The target is a pentapeptide repeat-containing protein from Burkholderiales.

Target sequence: MLYEGERFETSLRKPAGWNDHIYRYCEFIGIDTEGGNVDSTFIGCTIERCTWYWGLFNCALFVNVKFTDCTFRGTSFAGCKFVECEFVDCHFVKDNLNGVCSFNDNAWYKCTQTRCPGLEAEFLSRPPASRRPVAKYAKGRA

Starting minibinder sequence: MELVKRIVKKMSREEVVKLIYEARDAITNLSILKERRKEARERRGREASEEDRKIDEMLRKMIDIAFEIGLIARARVR

In silico complex, binder last:
């Protein structure tokens, strides 16, 4: 089902859910979820002060989505695609079994993070050259 | 699922923790398989066949079972 310009506070109202929907320009605020799959498509959405405990983000798509002050406890992200997304003040923490958040087979394109402990390592890819101010420097040495 | 609850009740805590993460891995792997099959069809411009729908329904059922097992195991150690 397609949702456009909707605002969801505290809970998703049926028939809305984290599964099998398309959300465009929607706002998700203060929603706590225990368990459950997240496999929807989110385009131009904002996700603010939401918490997942033992969440399963499997093959979800996020395009131009901003996550602010969200908490992910023992949550798995697998096969997801994040395109031009922003994460601000998000926390990726252990569950009550000392299980960490896990990341497998995800794709990240032009994403940013600010003050998101636990996410910075996931953004670190092979090429540290993107951190150098030095397209000129690199070209000058080629 | 009543049988699964009885089995989980008898498991050690270590065994329950392993089951939680095995169920999570199963859900993840089955979800990726289902999505990769869908992507392959879409790249070729094909719609889901009757056989594709049957396979997708089977994968969905397997995912649901693994998810329920994970919930039962987590409730045991929460």
């Amino acid at each position: 089902m397609l949702y456009e310009g909707e605002r969801f506070e505290t809970s998703l109202r049926k028939p809305a859910g984290w599964n099998d929907h398309i959300y465009r320009y929607c706002e998700f605020i203060g929603i706590d979820t225990e368990g459950g799959n997240v496999d929807s498509t989110f385009i131009g959405c904002t996700i603010e002060r939401c918490t997942w405990y033992w969440g399963l983000f499997n093959c979800a798509l996020f395009v131009n989505v901003k996550f602010t002050d969200c908490t992910f406890r023992g949550t798995s992200f697998a096969g997801c695609k994040f395109v031009e997304c922003e994460f601000v003040d998000c926390h990726f923490v252990k569950d009550n079994l000392n299980g960490v958040c896990s990341f497998n087979d995800n794709a990240w394109y032009k994403c940013t993070q600010t003050r998101c402990p636990g996410l910075e390592a996931e953004f670190l890819s092979r090429p540290p050259a993107s951190r150098r101010p030095v397209a000129k420097y690199a070209k000058g040495r080629a | 699922m009543e049988l699964v609850k009885r089995i989980v009740k008898k498991m050690s805590r270590e065994e329950v923790v392993k089951l939680i993460y095995e169920a999570r891995d199963a859900i993840t792997n089955l979800s990726i398989l289902k999505e990769r099959r869908k992507e392959a069809r879409e790249r070729r411009g094909r719609e889901a066949s009757e056989e594709d729908r049957k396979i997708d329904e089977m994968l969905r059922k397997m995912i649901d079972i693994a998810f329920e097992i994970g919930l039962i195991a987590r409730a045991r150690v929460r």

All structures and binding outcomes described here are computed predictions, and none has been tested by experiment.

## Trial 1: F67L

Replacing F67 with leucine in helix 3 of the starting binder is predicted to improve binding. The phenylalanine lies against target G35, G36 and L56, whereas the leucine rests on target G36 and N37. A smaller aliphatic side chain may fit this glycine-rich loop better than a rigid ring. The variant becomes the incumbent, the design on which further replacements are made.

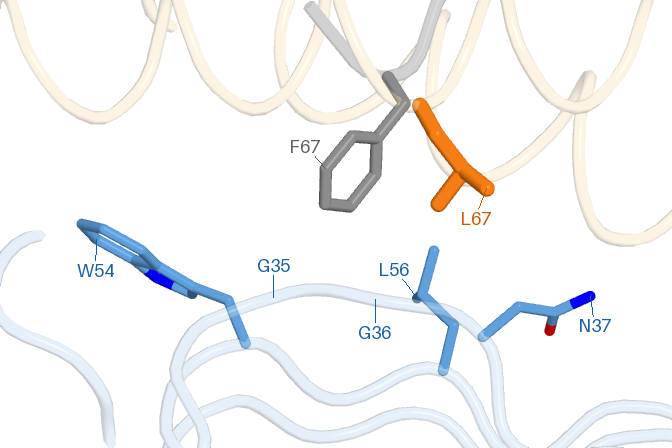
F67L beside target G35, G36, N37 and L56, with the old side chain in gray, the new one in orange and target residues in blue. In every panel, a dashed line is a polar contact in that particular model; the discussion ignores those that don't recur across predictions.

## Trial 2: R24W and T28I

With R24W and T28I in helix 2, the modelled interface deteriorates sharply. In the incumbent, R24 lies against target L56, and T28 grazes target N58, S76 and A78. The variant cannot be placed reliably, so its contacts are unknown. Both replacements exchange a polar side chain for a hydrophobic one, and either could be responsible. Neither is kept.

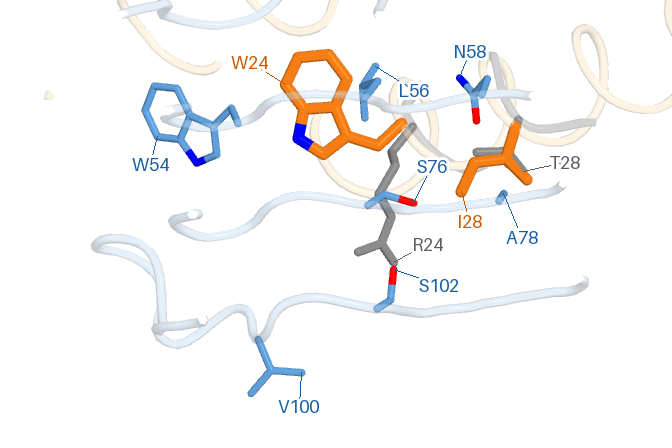
R24W and T28I, with the variant laid onto the earlier pose, near target W54, L56, N58, S76 and A78.

## Trial 3: R13Y and R74F

The pair R13Y and R74F leaves predicted binding essentially unchanged. Binder position 13, in helix 2, only brushes target L97 with either side chain. In helix 3, F74 retains the arginine's contact with target W54 and adds target Y53, while binder L71 reaches target G35. The added packing brings no evident net benefit, and the incumbent stands.

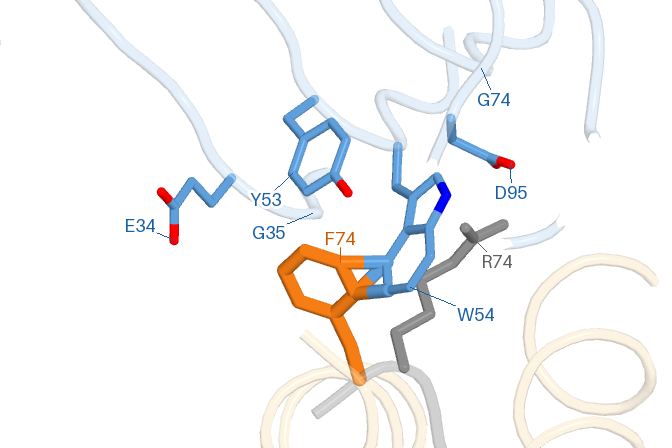
R74F with target E34, G35, Y53 and W54.

## Trial 4: R78I

R78I, at the binder's C-terminus, makes the design less likely to bind, by the model. The arginine rests against target E34 and W54 and forms a salt bridge with that glutamate. No dependable pose emerges for the variant, but isoleucine cannot supply the charge pairing, which plausibly helps hold this end of the binder in place. R78 is retained.

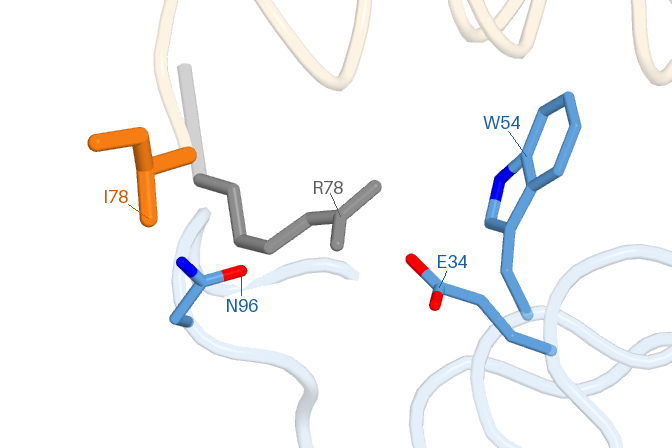
R78I near target E34, W54 and N96.

## Trial 5: S31A

The helix 2 replacement S31A is predicted to impair binding. Alanine still touches target N58, as serine does, but binder L67 loses its contact with target N37. The serine hydroxyl may suit the polar surroundings of the asparagine better than a bare methyl group, although no hydrogen bond is modelled for it. The incumbent keeps S31.

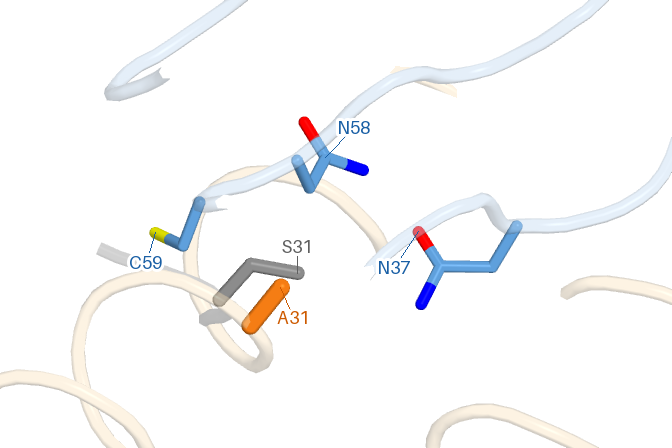
S31A alongside target N37, N58 and C59.

## Trial 6: L67P and R74K

A variant carrying L67P and R74K is predicted to bind more weakly. Binder position 67 shifts from target G36 and N37 to G35, and binder I63 takes up contact with target N37. K74 trades target W54 for Y53 and forms a salt bridge with target E34. Proline lacks a backbone amide hydrogen and may distort helix 3, though its effect cannot be separated from the lysine's. Both are discarded.

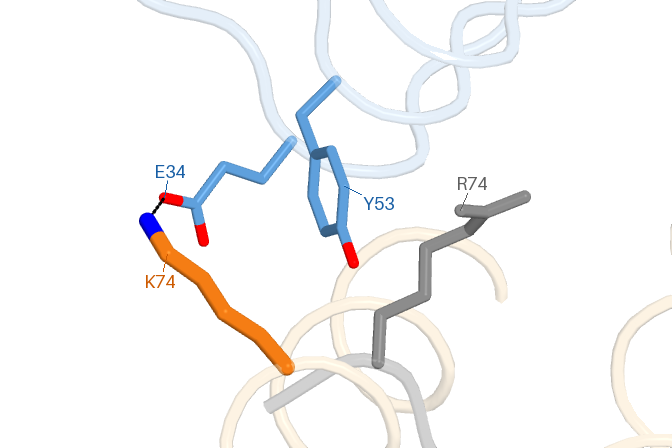
R74K near target E34 and Y53, with the old binder laid onto the new pose.

## Trial 7: I27S and E39D

Together, I27S and E39D make little difference to predicted binding. In helix 2, S27 gives up the isoleucine's hydrophobic contact with target L56 and hydrogen bonds to target N58. The shorter D39 loses the salt bridge to target K81 and scarcely reaches it. The new hydrogen bond may offset these losses, or the lost contacts may contribute little. The incumbent is unchanged.

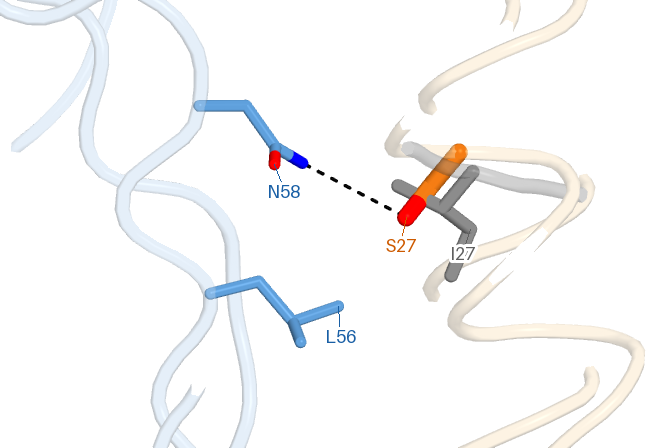
I27S with target L56 and N58.

## Trial 8: E35D and R43L

After E35D and R43L in helix 2, the design is about as likely to bind as before, by the model. D35 preserves the contact with target C59, and binder position 43 has no lasting target contact in either form. The salt bridge between binder E39 and target K81 disappears, again without a net cost, suggesting that it is dispensable. Neither replacement is adopted.

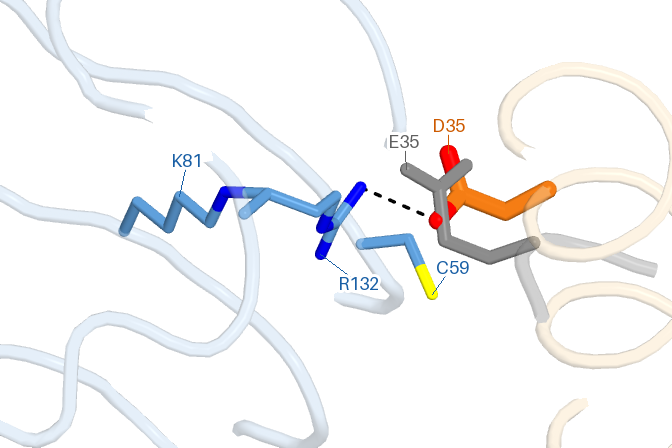
E35D near target C59, K81 and R132.

## Trial 9: I20F and I32L

Introducing I20F and I32L into helix 2 is predicted to boost binding greatly. Both isoleucines make only glancing contacts, I20 with target L97 and I32 with target C59, A78 and D105. F20 now lies against target W54, and L32 settles on target A78. Binder R24 gains packing against target W54 and a hydrogen bond to its backbone, and binder R74 gains a hydrogen bond to the backbone of target E34, although binder L67 loses target N37.

Aromatic packing may help organize the interface around the tryptophan, while leucine's different branching may suit the small alanine. Their contributions are not separated here, and both enter the new incumbent.

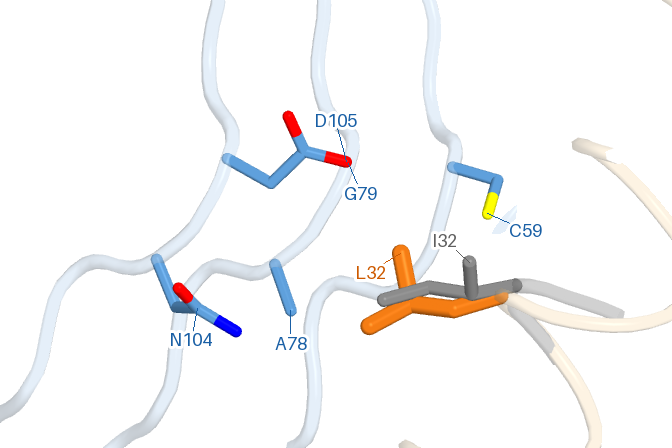
I32L beside target C59, A78, G79 and D105.

## Trial 10: R24M and E39V

Combining R24M with E39V makes the design far less likely to bind, by the model. In the incumbent, R24 hydrogen bonds to the backbone of target W54 and G74 and lies against target W54 and L56, while E39 pairs with target K81. The variant's placement is uncertain, but neither new side chain can reproduce those polar interactions. The earlier tolerance for losing the salt bridge makes R24M the likelier cause. The pair is rejected.

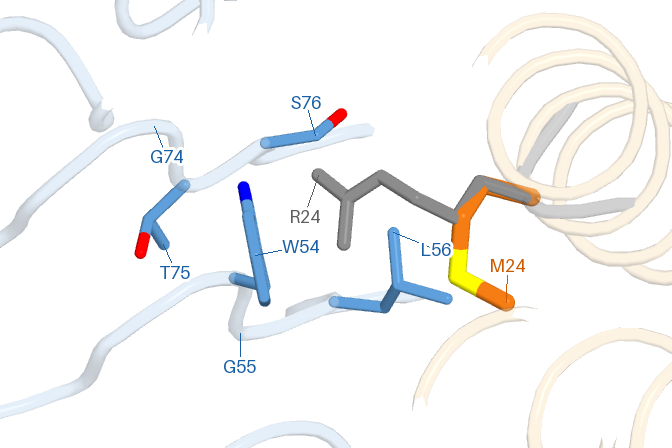
R24M, with the variant laid onto the earlier pose, near target W54, L56 and G74.

## Trial 11: F20V and L32I

The modelled interface deteriorates greatly with F20V and L32I. V20 has no stable contact to replace the ring's packing against target W54, and I32 merely skims target C59 and A78. Binder R24 loses both its packing and its backbone hydrogen bond with target W54, and binder T28 stops resting on target N58, although binder L67 regains target N37. Much of the contact pattern gained in trial 9 is thus undone. F20 and L32 stay.

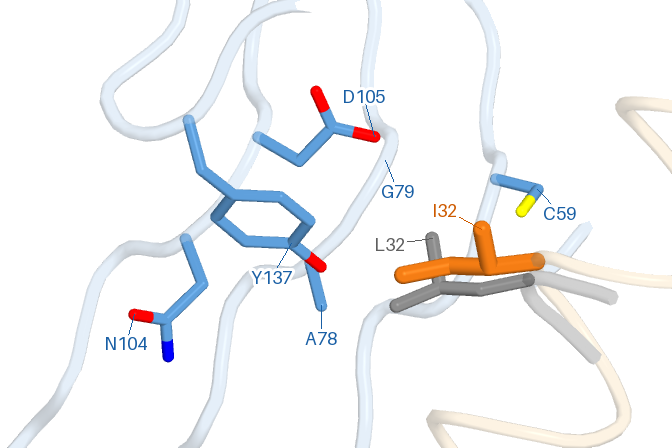
L32I among target C59, A78, G79 and D105.

## Trial 12: I27V and L71K

With I27V and L71K, the binder is predicted to bind more tightly. V27 maintains the contact with target L56, and binder position 71, in helix 3, has no persistent target contact before or after. Binder L67 recovers its contact with target N37. These small changes do not clearly explain the gain or show which replacement provides it. Both are carried forward in the new incumbent.

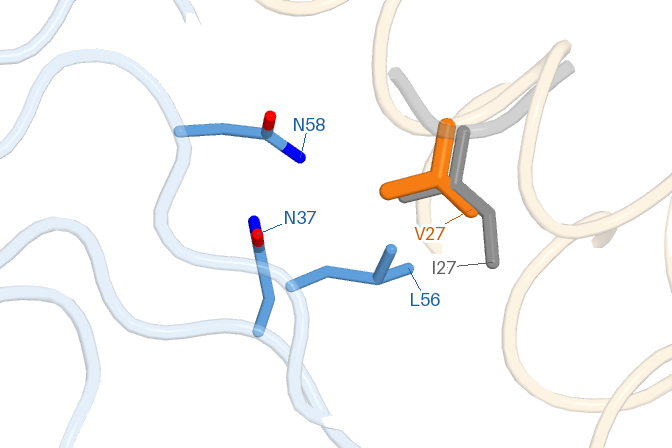
I27V with target N37, L56 and N58.

## Trial 13: T28S and R74L

T28S with R74L is predicted to diminish binding. Serine keeps the threonine's hydrogen bond to target N58 but loses the packing against it. L74 still touches target W54, yet gives up the salt bridge, backbone hydrogen bond and packing with target E34. Elsewhere, binder F20 replaces V17 and Y21 against target L97, binder L32 gains target C59, and binder L67 loses target G36. The missing polar interactions at position 74 are a plausible cause, but T28S may contribute. The incumbent stands.

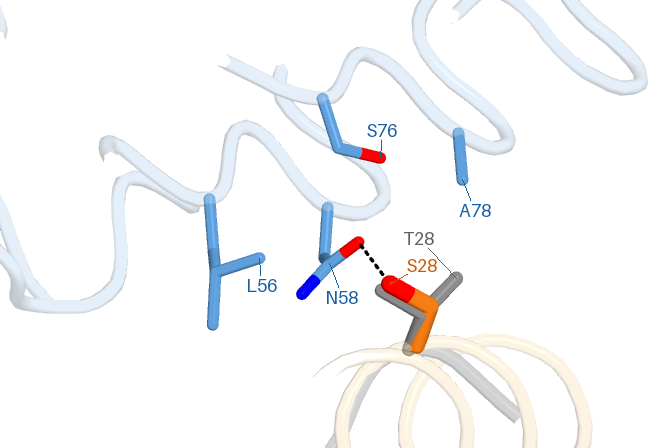
T28S near target L56, N58, S76 and A78.

## Trial 14: T28N and E35Q

The replacements T28N and E35Q cause the modelled interface to deteriorate. N28 leaves target N58 to hydrogen bond with target S76 and rest on target A78, while Q35 stays against target C59. Binder L32 gains target D105, but binder R24 loses its hydrogen bond and packing with target W54. Redirecting position 28 may disturb the arginine one helical turn away, though the charge lost at position 35 could also matter. Neither is kept.

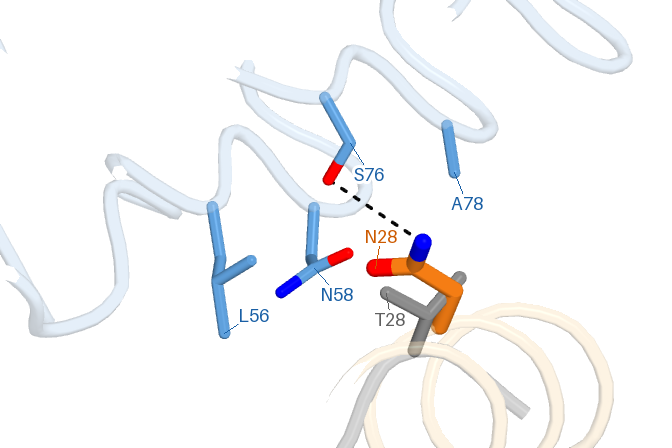
T28N beside target L56, N58, S76 and A78.

## Trial 15: R24M

R24M alone is predicted to impair binding severely, and the variant has no reliable pose. Methionine offers a long, flexible side chain that might pack against target W54 and L56, but it cannot donate the arginine's hydrogen bonds to the backbone of target W54 and G74. This trial isolates position 24 and suggests that its guanidinium group is central to the interface. R24 remains.

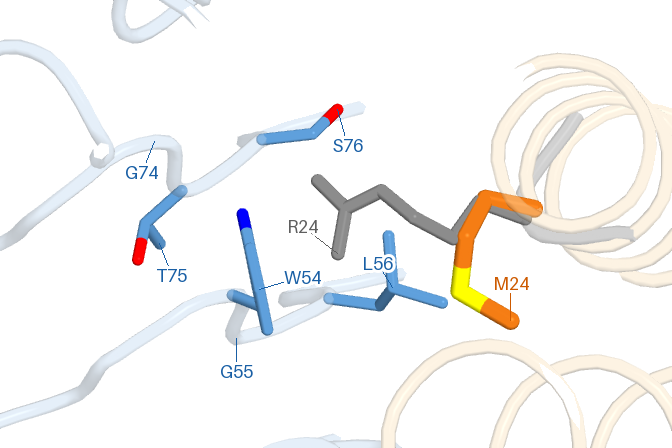
R24M near target W54, G55, L56 and G74, with the variant laid onto the earlier pose.

## Trial 16: R24M and N29A

When R24M is paired with N29A, the design is predicted to bind far more weakly. Binder N29, in helix 2, has no consistent target contact in the incumbent, and the variant cannot be positioned with confidence. Alanine generally favors helices, but any such benefit fails to compensate for removing the arginine, which is enough to account for the result. Both are dropped.

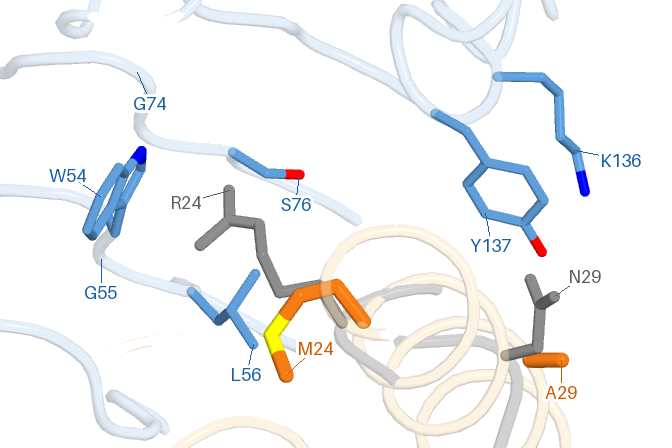
R24M and N29A, with the variant laid onto the earlier pose, shown with target W54, L56, G74, K136 and Y137.

## Trial 17: F20I and T28S

F20I together with T28S is predicted to diminish binding greatly. I20 leaves target W54 and only grazes target L97, while S28 retains just the hydrogen bond to target N58. Binder R24 gains target S76 but loses its hold on target W54, and binder Y21 no longer rests on target L97. As in trial 11, removal of the ring accompanies loss of the arginine's tryptophan contacts, suggesting that F20 supports R24, although neither trial changes F20 alone. The incumbent is retained.

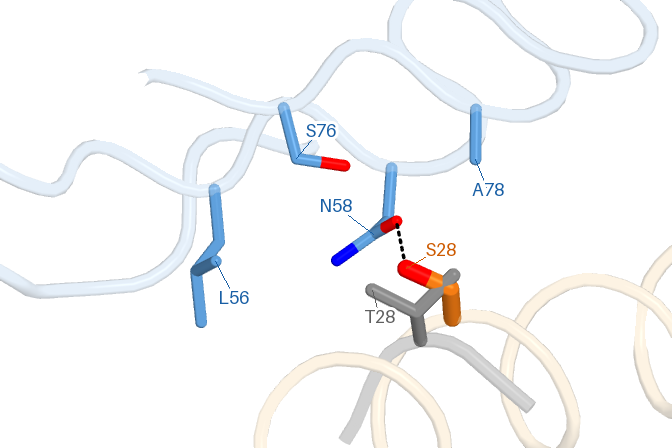
T28S with target L56, N58, S76 and A78.

## Trial 18: E22K and E35G

Predicted binding holds about level with E22K and E35G in helix 2. Binder position 22 makes no sustained target contact with either charge, and G35 keeps only a trace of the glutamate's contact with target C59. That contact therefore appears to matter little. Neither replacement is adopted.

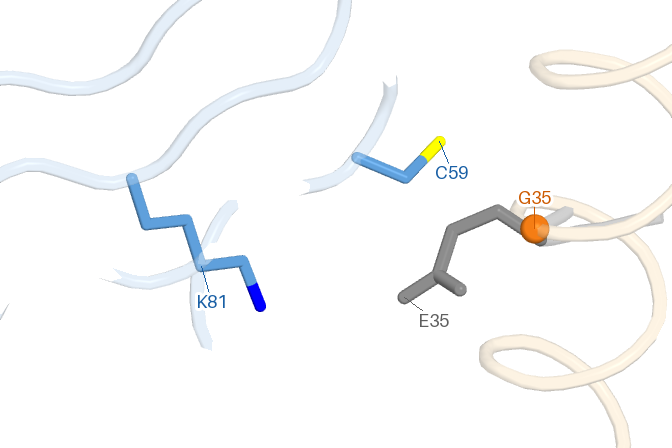
E35G near target C59 and K81.

## Final design and target preferences

The best design is the incumbent from trial 12, which carries I20F, I27V, I32L, F67L and L71K. Its interface is modelled with confidence, and it is predicted to bind far more tightly than the starting design.

Final sequence: MELVKRIVKKMSREEVVKLFYEARDAVTNLSLLKERRKEARERRGREASEEDRKIDEMLRKMIDIALEIGKIARARVR

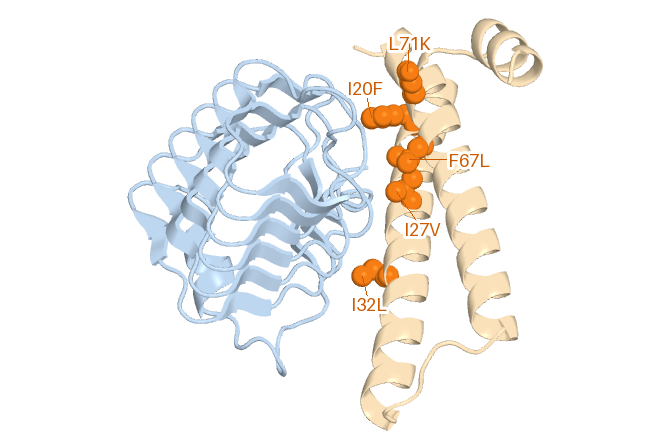
The final complex, with the target in pale blue, the binder in pale orange and side chains that differ from the start as orange spheres.

The predictions favor a binder built around arginine at position 24, hydrogen bonded to the backbone of target W54 and G74. Along the same helix, they favor phenylalanine at 20 against target W54 in combination with leucine at 32 against target A78, a compact hydrophobic residue at 27 against target L56, and threonine at 28 and serine at 31 beside target N58. Leucine is preferred to phenylalanine at 67, over target G36 and N37. Arginines at 74 and 78 complement target E34, with the clearer evidence for 78.

The changes to avoid, by the model, are hydrophobic replacements at binder positions 24 and 78 and alanine at 31. Smaller aliphatic residues at 20, replacements of T28, proline at 67 and leucine at 74 also fare poorly, though each is tested only alongside another change. Binder positions 13, 22, 35, 39 and 43 appear more permissive.